# Side-chain replacements in a minibinder against a DUF192 protein

The target was a DUF192 domain-containing protein from Betaproteobacteria.

Target sequence: MTSKANTIIHDSTGQALVTKLRHADSYFTRLRGLIGSPPLALQEGILISPCKQVHTHFMKYSIDVVFLDKHLTVINKIEAMPPWRVSSYVAVARYVLELPAYTAQDLEPADQLRLETR

Starting binder sequence: MKLDKEIQKAFIKKVKKKGMSDEEAQKIIDVAWEMVEKYVKEEKLANKYTKIILEIGYNNQFRD

The predicted pose of the binder on its target:
Amino acid sequence: MTSKANTIIHDSTGQALVTKLRHADSYFTRLRGLIGSPPLALQEGILISPCKQVHTHFMKYSIDVVFLDKHLTVINKIEAMPPWRVSSYVAVARYVLELPAYTAQDLEPADQLRLETR
Amino acid sequence: MKLDKEIQKAFIKKVKKKGMSDEEAQKIIDVAWEMVEKYVKEEKLANKYTKIILEIGYNNQFRD
């Protein structure tokens, strides 16, 4: 794939949650995640795939964690997940979207997201 | 500081059942250990966190 989506839209509001999306879609990028990176700024996010469980070991800031199924439908979320935690295993999840803390406030289970390239 | 051989053996055994080669498995172990070594200098804790990271990676890749 020579281009990847950089934008995530919340369908019901039409609002962009992310306009600077990173992808962690290889074994090694998934292992690293955000470890060693500066805190995500507003409009930044990382989409991890495949992913059903995350950890925040070695992180120095909290993040919002959104579990998504294969259709990018919201399964659940963890708001402001603190460092040094391991999430539950979410069997139906296919993706996890990580965002700056408190930016997923308006997301609810069953909400639909979509990827775009802008 | 060294990663416990039993942690390595257990991970290799699991991923080989899913078709991964010994070489791929060892590379994953080495990268995970290298990541942990940057942040953790006590051997017992470094082993604990490396085991957790390997288990989560396995679950994400292979577990339904």
């Amino acid at each position: 794939m020579t281009s990847k989506a950089n934008t995530i839209i919340h369908d019901s509001t039409g609002q962009a949650l992310v306009t600077k999306l990173r992808h962690a879609d290889s074994y090694f990028t998934r292992l690293r995640g955000l470890i060693g990176s500066p805190p995500l700024a507003l409009q930044e996010g990382i989409l991890i795939s495949p992913c059903k469980q995350v950890h925040t070991h070695f992180m120095k800031y909290s993040i919002d964690v959104v579990f998504l199924d294969k259709h990018l439908t919201v399964i659940n979320k963890i708001e402001a997940m603190p460092p040094w935690r391991v999430s539950s295993y979410v069997a139906v999840a296919r993706y996890v979207l990580e965002l700056p803390a408190y930016t997923a406030q308006d997301l609810e289970p069953a909400d639909q997201l979509r990827l775009e390239t802008r | 500081m060294k990663l416990d051989k039993e942690i390595q053996k257990a991970f290799i055994k699991k991923v080989k059942k899913k078709g991964m080669s010994d070489e791929e498995a060892q590379k994953i172990i080495d990268v995970a250990w290298e990541m942990v070594e940057k942040y953790v200098k006590e051997e017992k804790l470094a082993n604990k966190y490396t085991k957790i990271i390997l288990e989560i990676g396995y679950n994400n890749q292979f577990r339904d």

All structures and effects described here came from computation, and none was measured in an experiment.

## Binder helix 3 and the preceding loop

The first trial changed binder asparagine 59 to phenylalanine. Asn59, in helix 3, had only grazed target Gln53 and Tyr89. The replacement was predicted to weaken binding. The new ring rested against target Tyr89, and binder Arg63 gained a contact with target Lys52, so the contacts did not explain the loss.

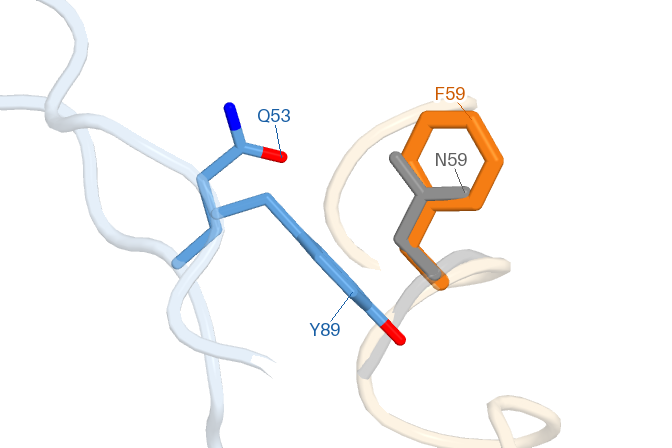
Asparagine 59 to phenylalanine near target Gln53 and Tyr89, with the old side chain gray, the new one orange and target residues blue. The close-ups each come from a single predicted structure, whose polar contacts are dashed; only those that persist from model to model count as bonds in the text.

Trial 2 changed the neighboring asparagine 60 to glutamine. Asn60 had lain against target Cys51 and hydrogen-bonded to the backbone of target Lys52 and Gln53. The result was a large predicted loss. Gln60 kept the other contacts but not the bond to Lys52. Hydrogen bonds demand precise geometry, and one extra methylene probably put the amide out of register with this loop.

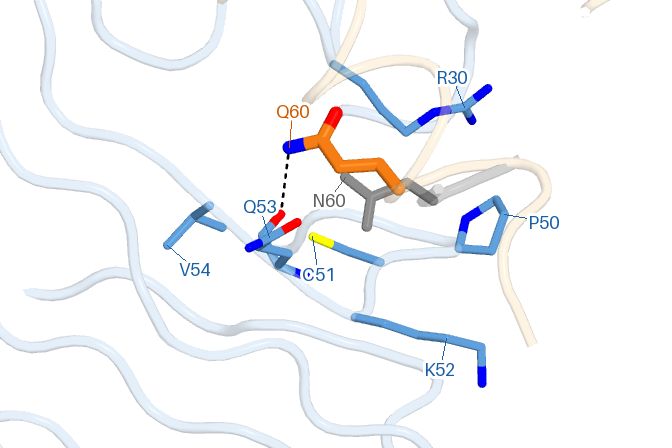
Asparagine 60 to glutamine beside target Cys51, Lys52 and Gln53.

Trial 3 converted binder glutamine 61 to phenylalanine. Gln61 had touched target Tyr27 and formed a hydrogen bond with target Arg30. The replacement was predicted to impair binding severely. Phe61 still met Tyr27 but could not make the hydrogen bond. A rigid, nonpolar ring seemed poorly suited to this partly polar site.

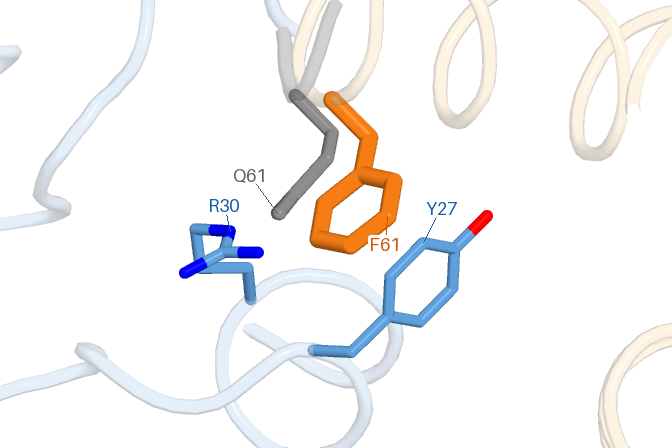
Glutamine 61 to phenylalanine with target Tyr27 and Arg30.

Trial 4 changed binder tyrosine 58 to asparagine, at a position that had merely brushed target Tyr27. The variant underperformed in silico. Asn58 made the same marginal contact, but the surroundings shifted: binder Gln61 lost its bond to target Arg30, binder Arg63 stopped packing against target Tyr89, and binder Ala32 met target Leu31. The tyrosine ring may have helped to position its neighbors.

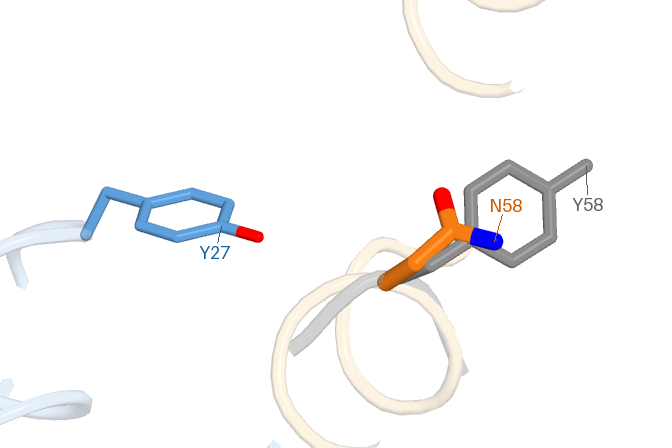
Tyrosine 58 to asparagine beside target Tyr27.

Trial 5 shortened binder glutamate 42 to aspartate in the loop before helix 3, where it had made no lasting contact with the target. This was predicted to be neutral. Asp42 also stayed clear, and keeping the same charge outside the interface presumably disturbed little.

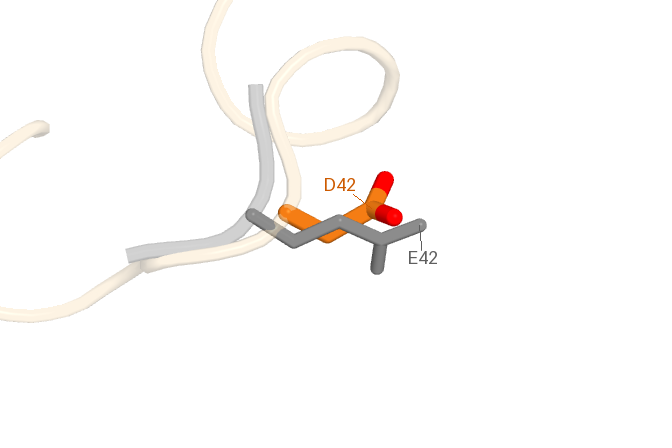
Glutamate 42 to aspartate, with no target residue near enough to draw.

Trial 6 changed binder asparagine 60 to arginine, replacing the amide that bonded to the backbone of target Lys52 and Gln53. Binding was predicted to weaken. Arg60 remained against target Cys51 and bonded to the backbone of target Arg30 and Gln53. Binder Ile53 lost target His55, and binder Ile56 exchanged target Val86 for Val54. Like glutamine, arginine gave up the Lys52 bond, suggesting that the site suited the shorter asparagine. The starting design remained the parent sequence.

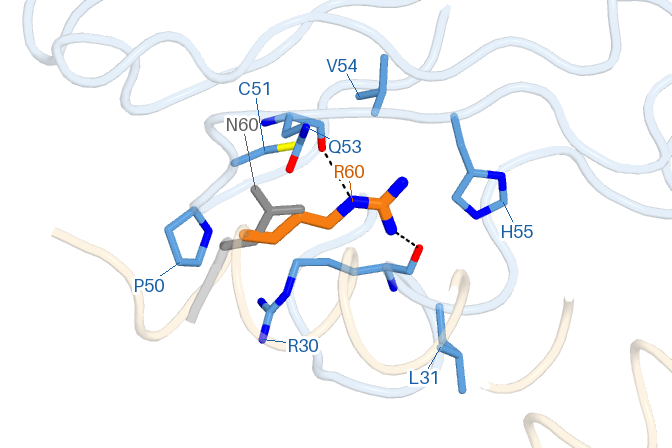
Asparagine 60 to arginine among target Arg30, Cys51, Gln53 and His55.

## Binder helix 2 and the target's helical face

Trial 7 changed binder methionine 35 to isoleucine. Met35, in helix 2, had rested on Leu31 and Arg32 of a target helix. The replacement was predicted to improve binding. The isoleucine kept both contacts and also reached the target's own Ile35, although binder Ile53 lost touch with target Phe58. A branched, less flexible side chain probably fitted this hydrophobic patch more snugly. The replacement was carried forward into the parent sequence.

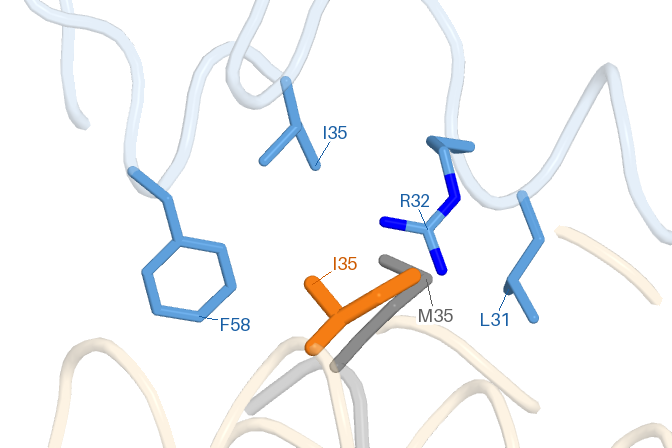
Binder methionine 35 to isoleucine with target Leu31, Arg32, Ile35 and Phe58.

Trial 8 trimmed binder alanine 32 to glycine, removing a methyl group from a residue that had just skimmed target Leu31. The variant matched the parent sequence in silico and was not kept. Gly32 made an equally faint contact, so the methyl apparently contributed little.

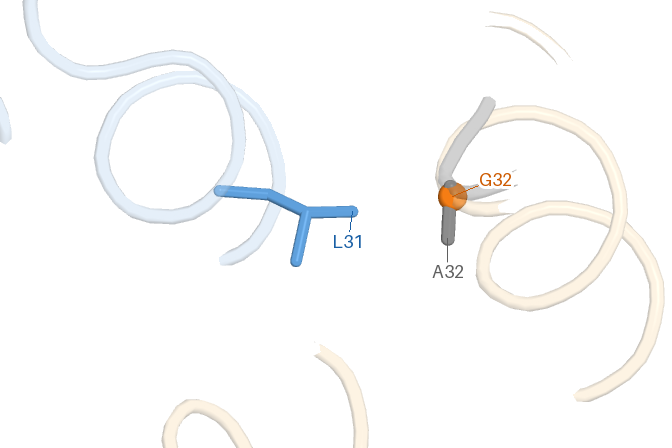
Alanine 32 to glycine beside target Leu31.

Trial 9 changed binder lysine 38 to glutamate. Lys38 had no stable partner, though in the starting design it lay near target Arg32. The variant outperformed the parent sequence in silico. Glu38 formed a salt bridge with Arg32, and binder Asn59 gained a hydrogen bond to target Gln53. Turning a like charge into an opposite one was the likeliest cause. The parent sequence now carried both Ile35 and Glu38.

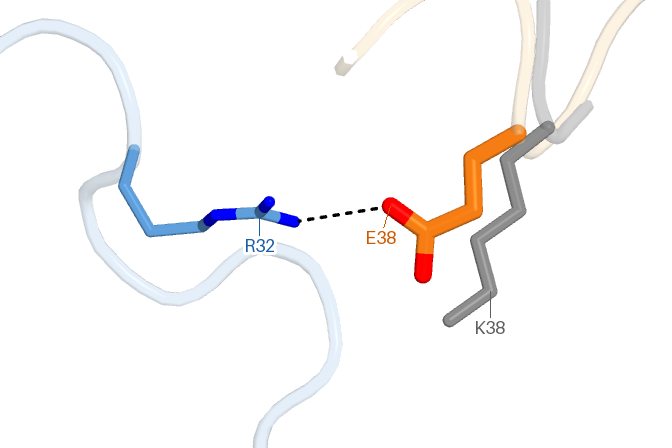
Lysine 38 to glutamate beside target Arg32.

Trial 10 converted binder lysine 27 to tryptophan. Lys27 had lain against the ring of target Phe28. The replacement was predicted to be strongly deleterious. Trp27 also touched Phe28, but binder Ile28 no longer did. The bulky indole may have crowded its neighbor away from a ring that the slender lysine could share.

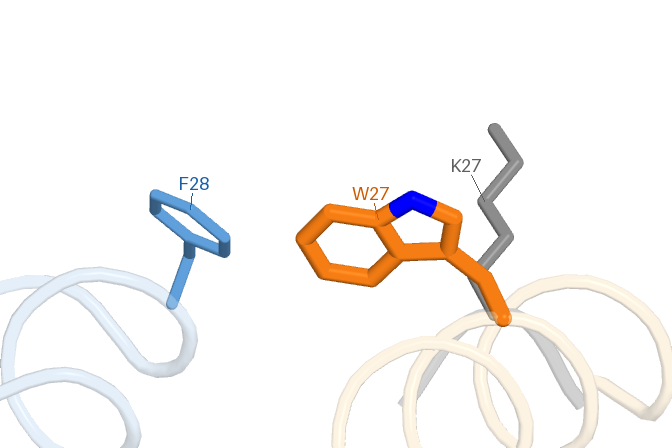
Lysine 27 to tryptophan beside target Phe28.

Trial 11 changed binder tyrosine 39 to tryptophan at the end of helix 2, where the tyrosine had contacted target Ile35 and Phe58. A large predicted loss followed. Trp39 retained both partners and added target Lys60, while binder Asn59 lost its bond to target Gln53. The larger ring may have shifted the binder, but the contacts did not account well for so great a loss.

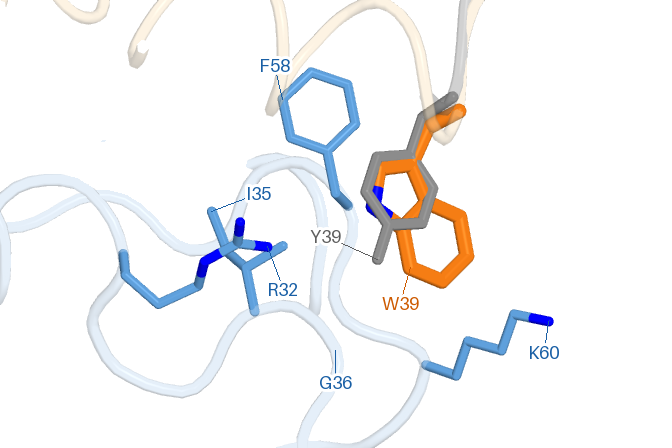
Tyrosine 39 to tryptophan among target Ile35, Phe58 and Lys60.

## Binder helix 3 and the target's aromatic residues

Trial 12 changed binder glutamine 61 to arginine, at the site that touched target Tyr27 and hydrogen-bonded to target Arg30. The replacement was predicted to be neutral and was not adopted. Arg61 stayed against Tyr27 but placed a positive charge near Arg30 without the hydrogen bond, and binder Asn59 lost its bond to target Gln53. Neither bond therefore appeared essential. A flexible, polar side chain may have been enough at position 61.

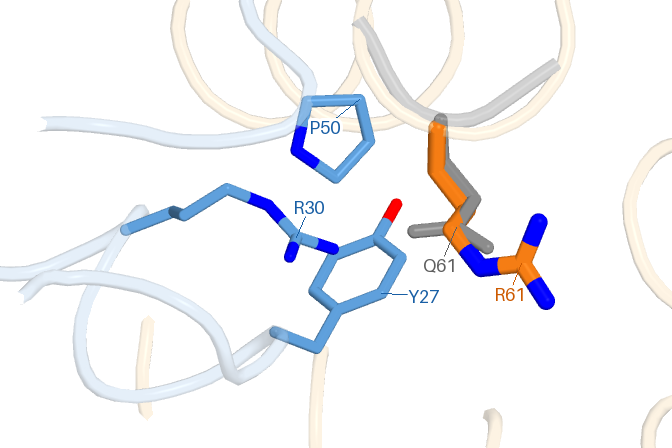
Glutamine 61 to arginine with target Tyr27, Arg30 and Pro50.

Trial 13 repeated glutamine 61 to phenylalanine, now in the binder carrying Ile35 and Glu38, where Gln61 still engaged target Tyr27 and Arg30. Binding was again predicted to weaken greatly. Phe61 contacted target Tyr27, Arg30 and Leu31, but binder Ile28 lost target Phe28, and a backbone hydrogen bond between binder Tyr58 and target Tyr27 disappeared. The stiff ring probably made its contacts at the expense of others nearby.

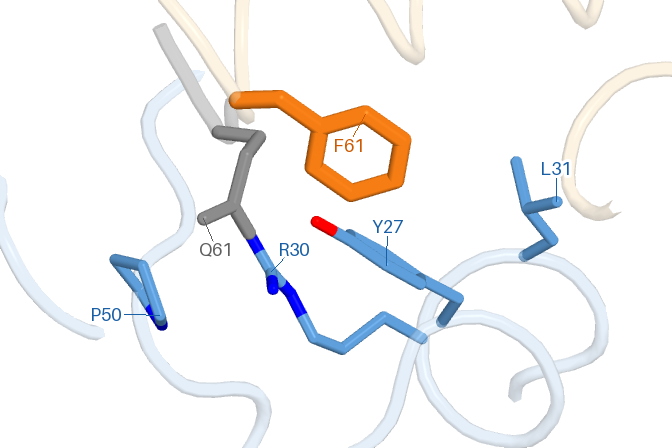
Glutamine 61 to phenylalanine with target Tyr27, Arg30, Leu31 and Pro50.

Trial 14 changed binder tyrosine 49 to arginine. Tyr49, early in helix 3, had nestled among target His57, Phe58 and Trp84. The variant underperformed by a wide margin in silico. It could not be placed reliably on the target, so its contacts were unknown. A flexible, charged chain was probably a poor substitute for a flat ring in this aromatic cluster.

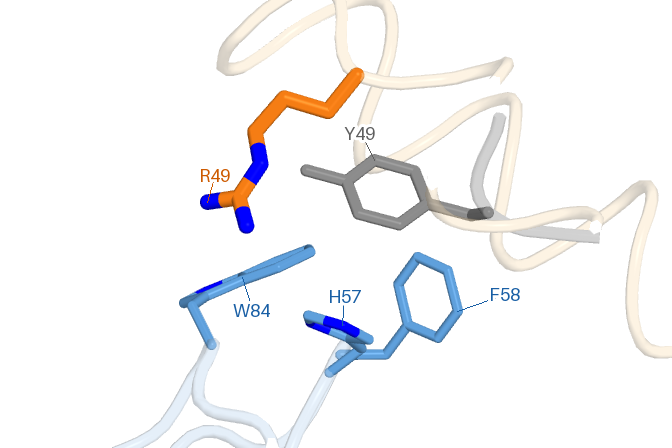
Tyrosine 49 to arginine near target His57, Phe58 and Trp84, with the variant superimposed on the pose of the parent sequence.

Trial 15 converted binder tyrosine 58 to leucine. In the parent sequence, Tyr58 shared a backbone hydrogen bond with target Tyr27. The replacement was predicted to impair binding sharply. Leu58 only grazed Tyr27, binder Asn59 lost its bond to target Gln53, and binder Ala32 met target Leu31. Both polar asparagine and hydrophobic leucine had now fallen short, which suggested a need for tyrosine's size or shape.

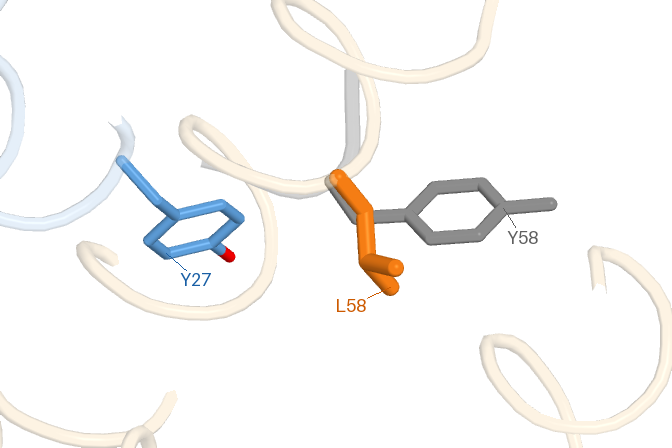
Tyrosine 58 to leucine beside target Tyr27.

Trial 16 changed binder glutamine 61 to proline, removing the side chain that met target Tyr27 and Arg30. This was predicted to be highly deleterious. Pro61 lay against target Pro50 and Lys52 instead, and binder Phe62 moved onto Tyr27. Binder Ile28 lost target Phe28, while binder Tyr58 and Arg63 lost their backbone hydrogen bonds with target Tyr27 and Tyr89, respectively. Proline lacks a backbone amide hydrogen and probably distorted the end of helix 3.

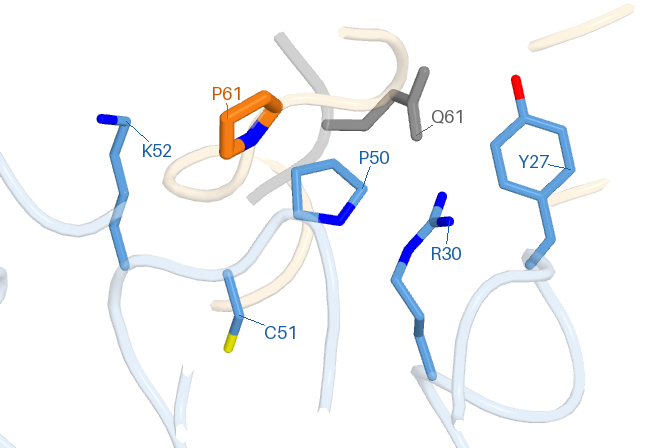
Glutamine 61 to proline among target Tyr27, Arg30, Pro50 and Lys52.

## The interface as a whole

The best design combined methionine 35 to isoleucine with lysine 38 to glutamate. It showed a large predicted gain over the starting design, and its interface was modelled with confidence.

Final binder sequence: MKLDKEIQKAFIKKVKKKGMSDEEAQKIIDVAWEIVEEYVKEEKLANKYTKIILEIGYNNQFRD

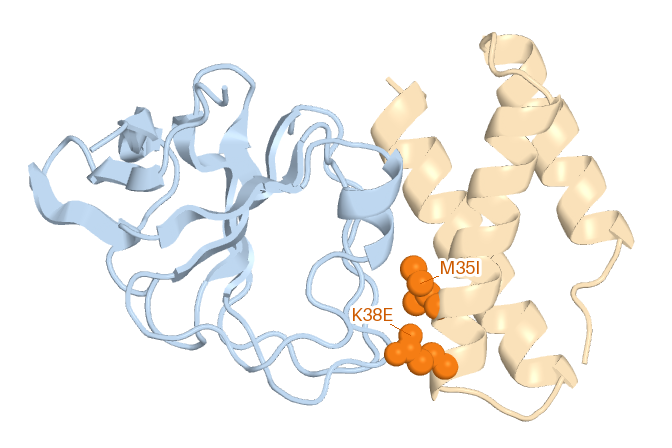
The final complex, with the target pale blue, the binder pale orange and the replaced side chains, Ile35 and Glu38, as orange spheres.

Along helix 2, the predictions favored a largely nonpolar face, with binder Ile28, Val31, Ile35, Val36 and Tyr39 covering target Tyr27, Phe28, Leu31, Ile35 and Phe58. They preferred a branched hydrophobic residue at binder position 35 and an acidic one at position 38, opposite target Arg32.

Along helix 3, they favored keeping binder Tyr49 against target His57, Phe58 and Trp84, binder Tyr58 beside target Tyr27, and the short amide of binder Asn60 on the backbone of target Lys52 and Gln53. Binder position 61 accepted a flexible, polar residue, either glutamine or arginine, and positions 32 and 42 tolerated the small changes tried.

The predictions disfavored tryptophan at binder positions 27 and 39, phenylalanine at 59 and 61, longer side chains at 60, proline at 61, and removal of the rings at 49 and 58. On this target, they rewarded matching shape and charge over added bulk.